The starting design is a 90-residue helical minibinder directed at the large ribosomal subunit protein eL30 from Methanosarcinales.

Target sequence: MEIDLNKALRKTIRSGKVLIGSNTCLDVVKNNNDLTVVLAANCPAHIRSQIHDSGVPIIEYKGMSVDLGTACGKPFTIATMAIIDPGDSNIMKIFDPEEKEETKEDELLSEEVPGELEG

Starting design: SEEEEIERAQRRLIAIQRRASRAMLEKDAKKAEEVLKEIAEFLKNNPKVRERYRERLIQNFQEVLDYAKEQGFSEEVLKAIEEIIKVLSQ

Structure prediction before any mutation:
């Protein structure tokens, strides 16, 4: 279930639609639950709790707001953002229970050899 | 160009903010206070960046202030953040 979240965020920004800012996100979750919110580690508790109470899917970003802003390629910090359309990114795979796993080498990638050796 | 100058100054601001964020994460209150004061001075000396991003920066630093209160940071750190907001508010 661990994806390269920073890469996915950058692709979401470039190919999808997001809203940035805690006030904007608090407003939009009141009337729309077809979105996902990303919260930085230092997002204040009063904002975090309101987003949780809204019931929307939440991605808890492990970094601070300065790191989330950098990950999104923005020249400012981001404590709260909403993903309206993930675009071409795989960011929504973070909610899949079986996605991460098990790959010791860096990219034991998907399409390796077909898996039948006998040829 | 003016846009390139603003973007360059904003990148410098982000770099300072990263140092403040690291000091706060490490609970180094003296370093956090020092770097937060550096942010206030940077904003005083860079009015075009301040004006371009005023509303967003006020919101961002209000969030930093709320977080610092939750984490129990010293009054000196809180006042340094409040000074940043004051500079942004003119």
């Amino acid at each position: 279930m661990e994806i390269d979240l920073n890469k996915a965020l950058r692709k979401t920004i470039r190919s999808g639609k997001v809203l940035i800012g805690s006030n904007t996100c608090l407003d939009v979750v009141k009337n729309n639950n077809d979105l996902t919110v990303v919260l930085a580690a230092n997002c204040p508790a009063h904002i975090r709790s309101q987003i949780h109470d809204s019931g929307v899917p939440i991605i808890e970003y492990k970094g601070m707001s300065v790191d989330l802003g950098t990950a999104c390629g923005k020249p400012f910090t981001i404590a709260t953002m909403a993903i309206i359309d993930p675009g071409d990114s795989n960011i929504m795979k973070i909610f899949d229970p079986e996605e991460k796993e098990e790959t010791k080498e860096d990219e034991l990638l998907s399409e390796e050899v077909p898996g039948e050796l006998e040829g | 160009s003016e846009e390139e100058e603003i973007e360059r100054a904003q990148r410098r601001l982000i770099a300072i903010q990263r140092r403040a964020s690291r000091a706060m994460l490490e609970k180094d209150a003296k370093k956090a206070e020092e770097v937060l004061k550096e942010i206030a001075e940077f904003l005083k000396n860079n009015p075009k960046v301040r004006e371009r991003y005023r509303e967003r920066l006020i919101q961002n630093f209000q969030e930093v202030l709320d977080y610092a209160k939750e984490q129990g940071f010293s009054e000196e750190v809180l006042k340094a953040i409040e000074e940043i907001i004051k500079v942004l508010s003119q």

All structures and binding effects here are computed, and none is measured in a laboratory.

The binder meets the target with helices 1 and 3. On helix 1, Q10 and I14 rest against target P75, while R18 forms a salt bridge with target D67. On helix 3, Y53 and R56 lie against target F76, N60 hydrogen-bonds to target T77, and E63, D66, Y67 and E70 cover the region around target P44. Residues belong to the binder unless marked as the target's. Each design is made from the baseline, the best design so far.

## Design 1

The edits are R to M at position 18, E to V at 63 and E to Y at 70, and predicted affinity worsens sharply. In the baseline, these residues make polar contacts with target D67, S22 and A45 respectively. The variant cannot be placed reliably, so the loss of those contacts is only a plausible explanation.

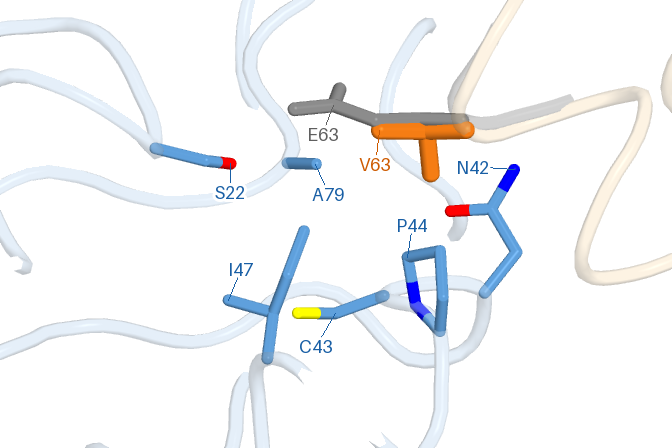
E to V at 63, laid onto the earlier pose near target S22, P44 and I47, with the old side chain gray, the new one orange and target residues blue. Each close-up shows one of several predicted models, with close polar atoms joined by dashes; the text counts only contacts that most of the models share.

## Design 2

Applied together, I to V at position 14, Y to H at 53 and R to E at 56 are predicted to be very detrimental to binding. The shorter valine keeps target P75 but loses target F76, and Q10 loses a backbone hydrogen bond. H53 and E56 still reach target F76. Thinner packing and the charge reversal may both contribute.

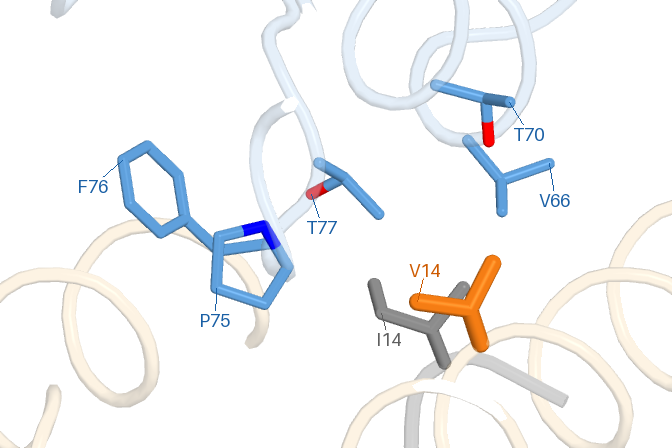
I to V at 14, beside target P75 and F76.

## Design 3

Computed affinity following D to Y at position 66 and Y to T at 67 turns out much lower. Y66 touches target H46 without the aspartate's hydrogen bond, and the small T67 gives up the ring's contacts with target N42 and M64. The binder also shifts, rearranging contacts along helix 1.

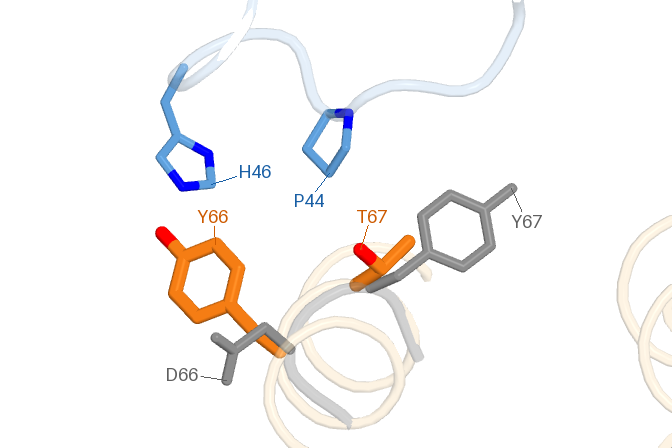
D to Y at 66 and Y to T at 67 near target P44 and H46, with the old binder laid onto the new pose.

## Design 4

After Q to L at position 17 and Y to F at 53, the binder is expected to bind far more loosely. Position 17 only grazes the target either way. Without its hydroxyl, the ring at 53 no longer settles against target F76, and R18 and E63 lose some packing too.

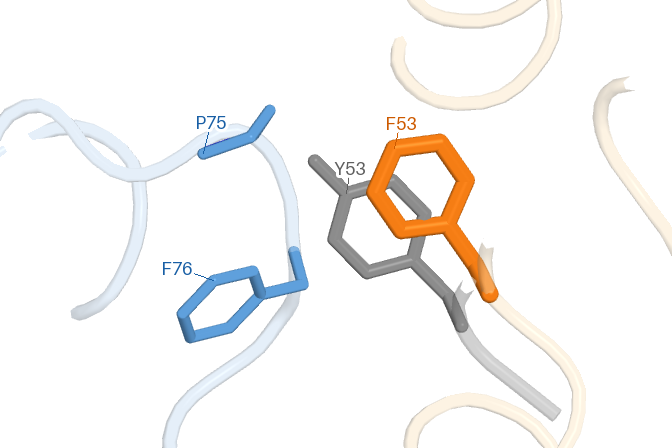
Y to F at 53, near target P75 and F76.

## Design 5

The edits are Q to R at position 10 and Y to R at 53, and predicted affinity is roughly maintained. R10 keeps the hydrogen bond to the backbone of target P75, while R53 finds no stable partner. The binder shifts, losing contacts with target F76 but gaining others with target M64, V66 and D67, which may compensate. The baseline stays.

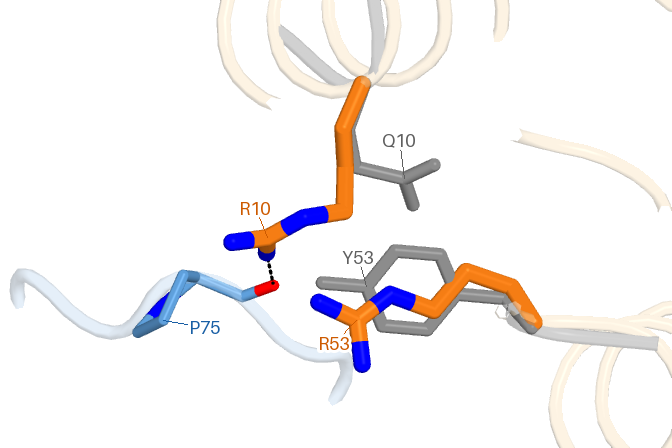
Q to R at 10 and Y to R at 53 with target P75, the old binder laid onto the new pose.

## Design 6

In this binder, Q to F at position 10 and R to P at 56 are predicted to harm binding greatly. No dependable pose emerges. Phenylalanine cannot make glutamine's hydrogen bond, and proline may distort helix 3 where arginine meets target F76.

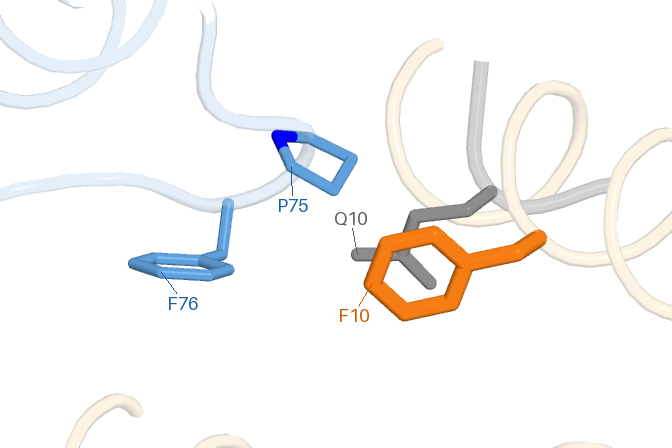
Q to F at 10, near target P75 and F76.

## Design 7

Modelled affinity following Q to F at position 17, S to N at 21 and D to R at 66 is far lower. Q17 and S21 skim target V66 in the baseline, and D66 hydrogen-bonds to target H46. The larger replacements might crowd the interface, but their placement is too uncertain to tell.

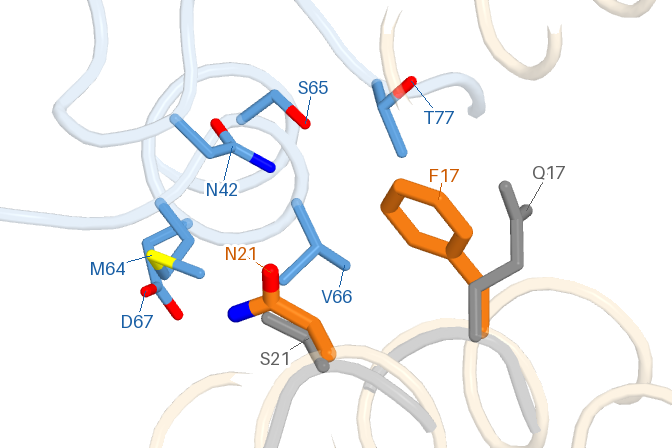
Q to F at 17 and S to N at 21, laid onto the earlier pose near target M64, V66 and T77.

## Design 8

After I to R at position 14 and R to K at 18, binding is expected to be much looser. R14 merely brushes the surface where isoleucine fits against target P75 and F76. K18 keeps the charge but loses both the salt bridge to target D67 and the hydrogen bond to target T70, suggesting that arginine's reach and branched tip matter.

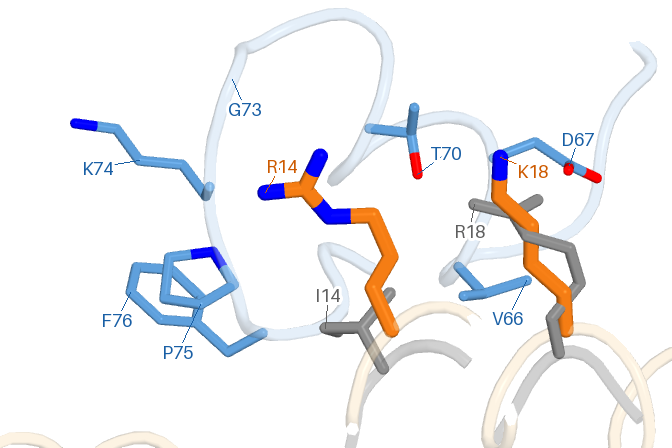
I to R at 14 and R to K at 18, near target D67, T70, P75 and F76.

## Design 9

The edits are Q to V at position 10, A to N at 29 and V to I at 64, and predicted affinity improves. V10 gives up a hydrogen bond but stays against target P75, a nonpolar ring that suits valine. Neither N29 nor I64 touches the target steadily, so the contacts do not explain the gain. All three edits enter the baseline.

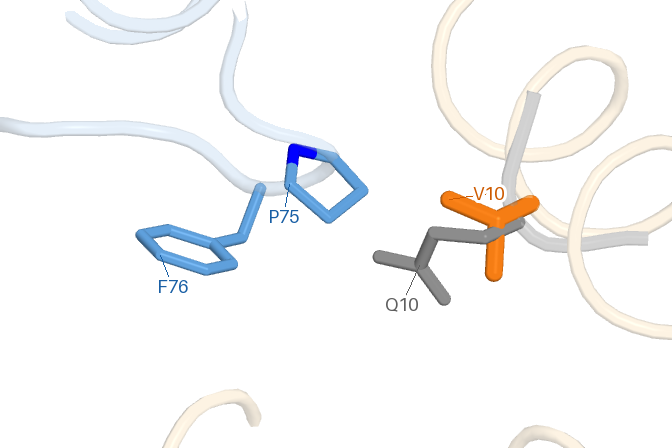
Q to V at 10, beside target P75 and F76.

## Design 10

Applied to the new baseline, R to D at position 18, D to T at 66 and Y to T at 67 are predicted to be strongly detrimental. The pose is unresolved. Aspartate at 18 probably repels target D67, and the threonines may be poor substitutes against target H46 and N42.

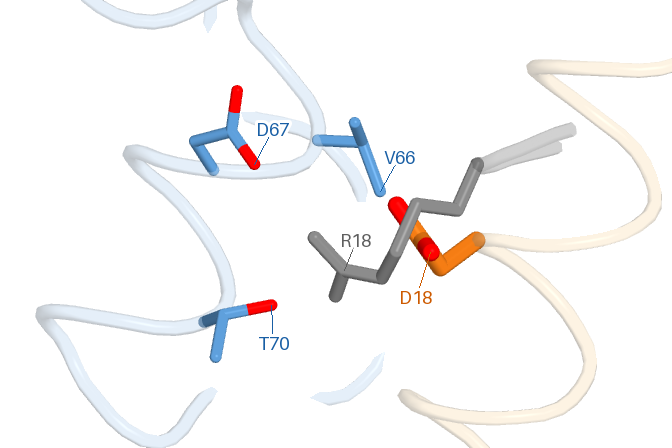
R to D at 18, near target V66, D67 and T70.

## Design 11

Computed affinity following R to K at position 19, R to D at 56 and F to Y at 61 falls steeply. Of the original residues, only R56 steadily contacts the target, lying against its F76 and hydrogen-bonding to its I20 backbone. That makes position 56 a suspect, though no reliable pose confirms it.

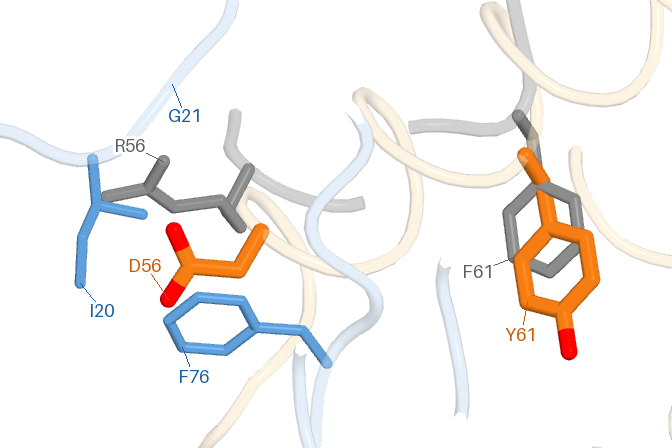
R to D at 56 and F to Y at 61, with target I20, G21 and F76.

## Design 12

After R to Q at position 56, Q to E at 59 and E to Q at 63, the binder is expected to hold far more weakly. Q56 loses the bond to target I20. Yet E59 gains backbone hydrogen bonds to target S22 and N23, and Q63 keeps glutamate's contacts. The altered charges may outweigh the added bonds.

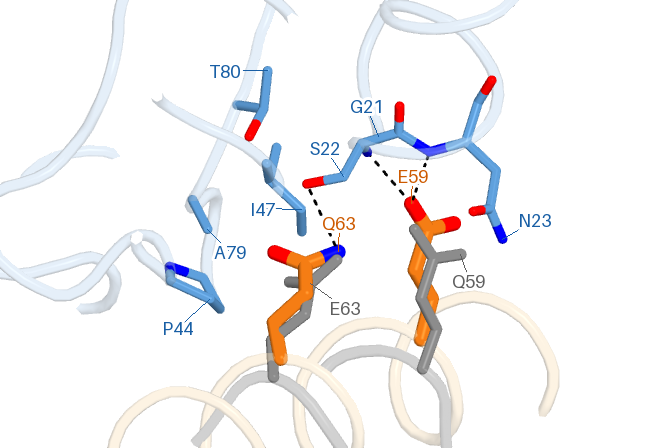
Q to E at 59 and E to Q at 63, near target S22, N23 and P44.

## Design 13

The edits are N to G at position 60 and E to D at 63, and predicted affinity rises. G60 gives up the hydrogen bonds to target T77. D63 keeps its bond to target S22 and trades target I47 for A79. Elsewhere, Q17 bonds to the backbone of target P75, R56 rests against target I20, and L57 reaches target F76. Perhaps the smaller residues let the helices seat better. Both edits join the baseline.

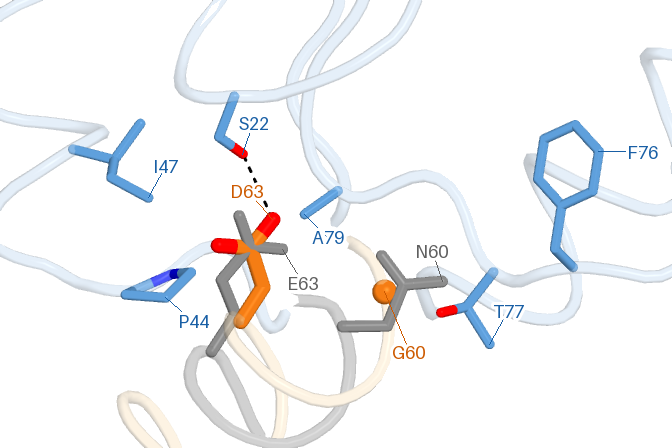
N to G at 60 and E to D at 63, near target S22, T77 and A79.

## Design 14

Together, L to I at position 57 and D to N at 63 are predicted to damage binding severely. The variant has no trustworthy pose. Both edits preserve size, so the cause may be different branching beside target F76 or the lost charge beside target S22.

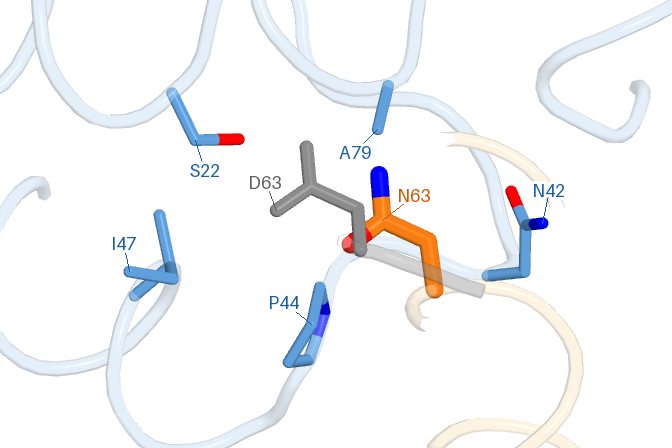
D to N at 63, near target S22, P44 and A79.

## Design 15

Modelled affinity following I to F at position 14 and R to E at 18 turns out much lower. F14 still meets target P75 and adds target K74. E18 loses arginine's links to target D67 and T70, making the charge reversal the likelier cause.

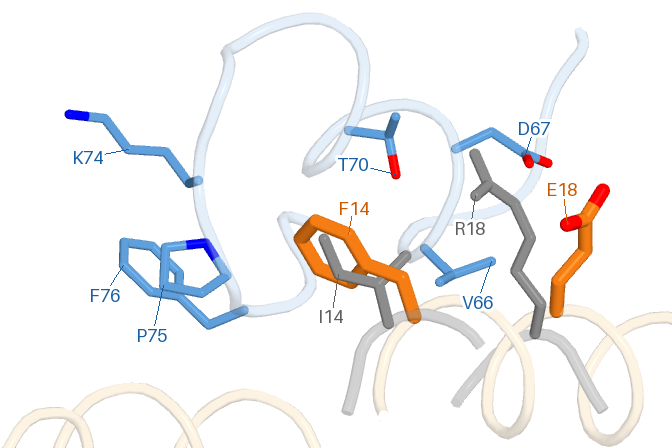
I to F at 14 and R to E at 18, near target D67, T70, K74 and P75.

## Design 16

After Q to R at position 17 and R to N at 56, far looser binding is expected. R17 keeps the backbone bond to target P75 and gains target F76. The short N56 also touches that ring but no longer reaches target I20, which may be the costlier change.

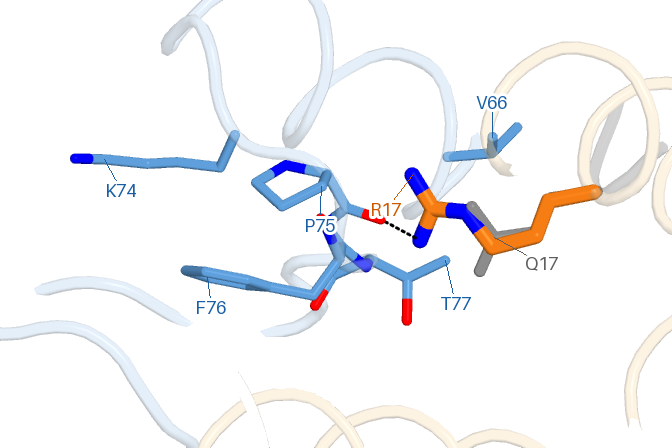
Q to R at 17, near target P75 and F76.

## Design 17

The edits are L to S at position 57 and D to S at 63, and predicted affinity worsens greatly. S57 scarcely reaches target F76, and S63 retains target P44 but loses the bond to target S22. Serine appears too small for either role.

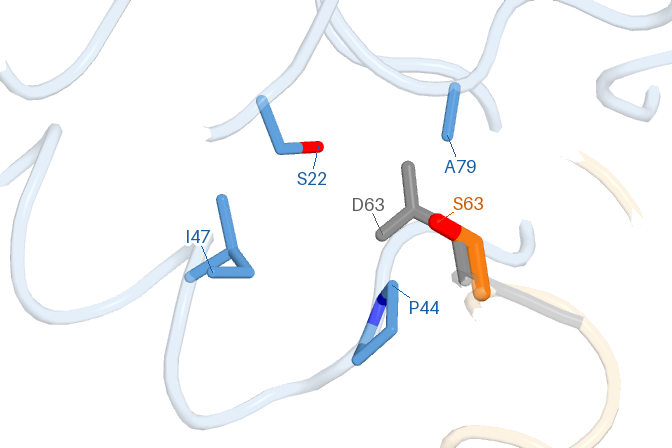
D to S at 63, near target S22, P44 and A79.

## Design 18

Applied to the baseline, D to K at position 66 and Y to W at 67 are predicted to be about neutral for binding. K66 loses the hydrogen bond to target H46, while the broader W67 covers target P44 and M64 as well as N42. The effects may cancel, and neither edit is carried forward.

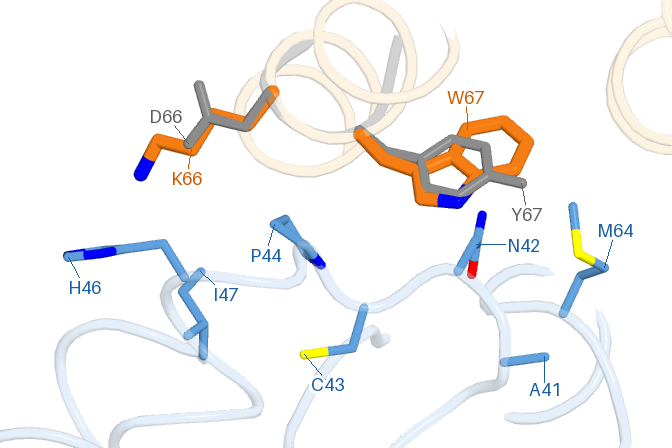
D to K at 66 and Y to W at 67, near target N42, P44, H46 and M64.

## What the target favors

The best overall is design 13, predicted to bind far better than the start. It carries Q to V at position 10, A to N at 29, N to G at 60, E to D at 63 and V to I at 64.

Final sequence: SEEEEIERAVRRLIAIQRRASRAMLEKDNKKAEEVLKEIAEFLKNNPKVRERYRERLIQGFQDILDYAKEQGFSEEVLKAIEEIIKVLSQ

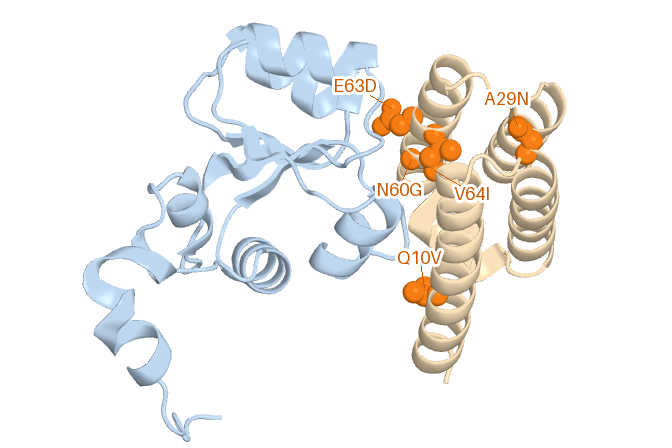
The final complex, with the target pale blue, the binder pale orange and side chains that differ from the start as orange spheres.

Because every design combines edits, preferences at single positions remain inferences. On helix 1, the predictions favor compact nonpolar residues at 10 and 14 against target P75, glutamine at 17 bonding to that proline's backbone, and arginine at 18 for target D67 and T70.

On helix 3, they favor Y53, R56 and L57 around target F76, with the arginine also reaching target I20. They prefer an acid at 63 facing target S22, best as aspartate paired with glycine at 60, a setting in which I64 meets target T77. An aromatic ring at 67 covers target N42, while D66 and E70 hydrogen-bond around target A45 and H46.

The predictions argue against replacing R18 or R56, removing the charge at 63, or shrinking 57 or 67. They also give little reason to chase hydrogen bonds for their own sake, since both improvements give some up.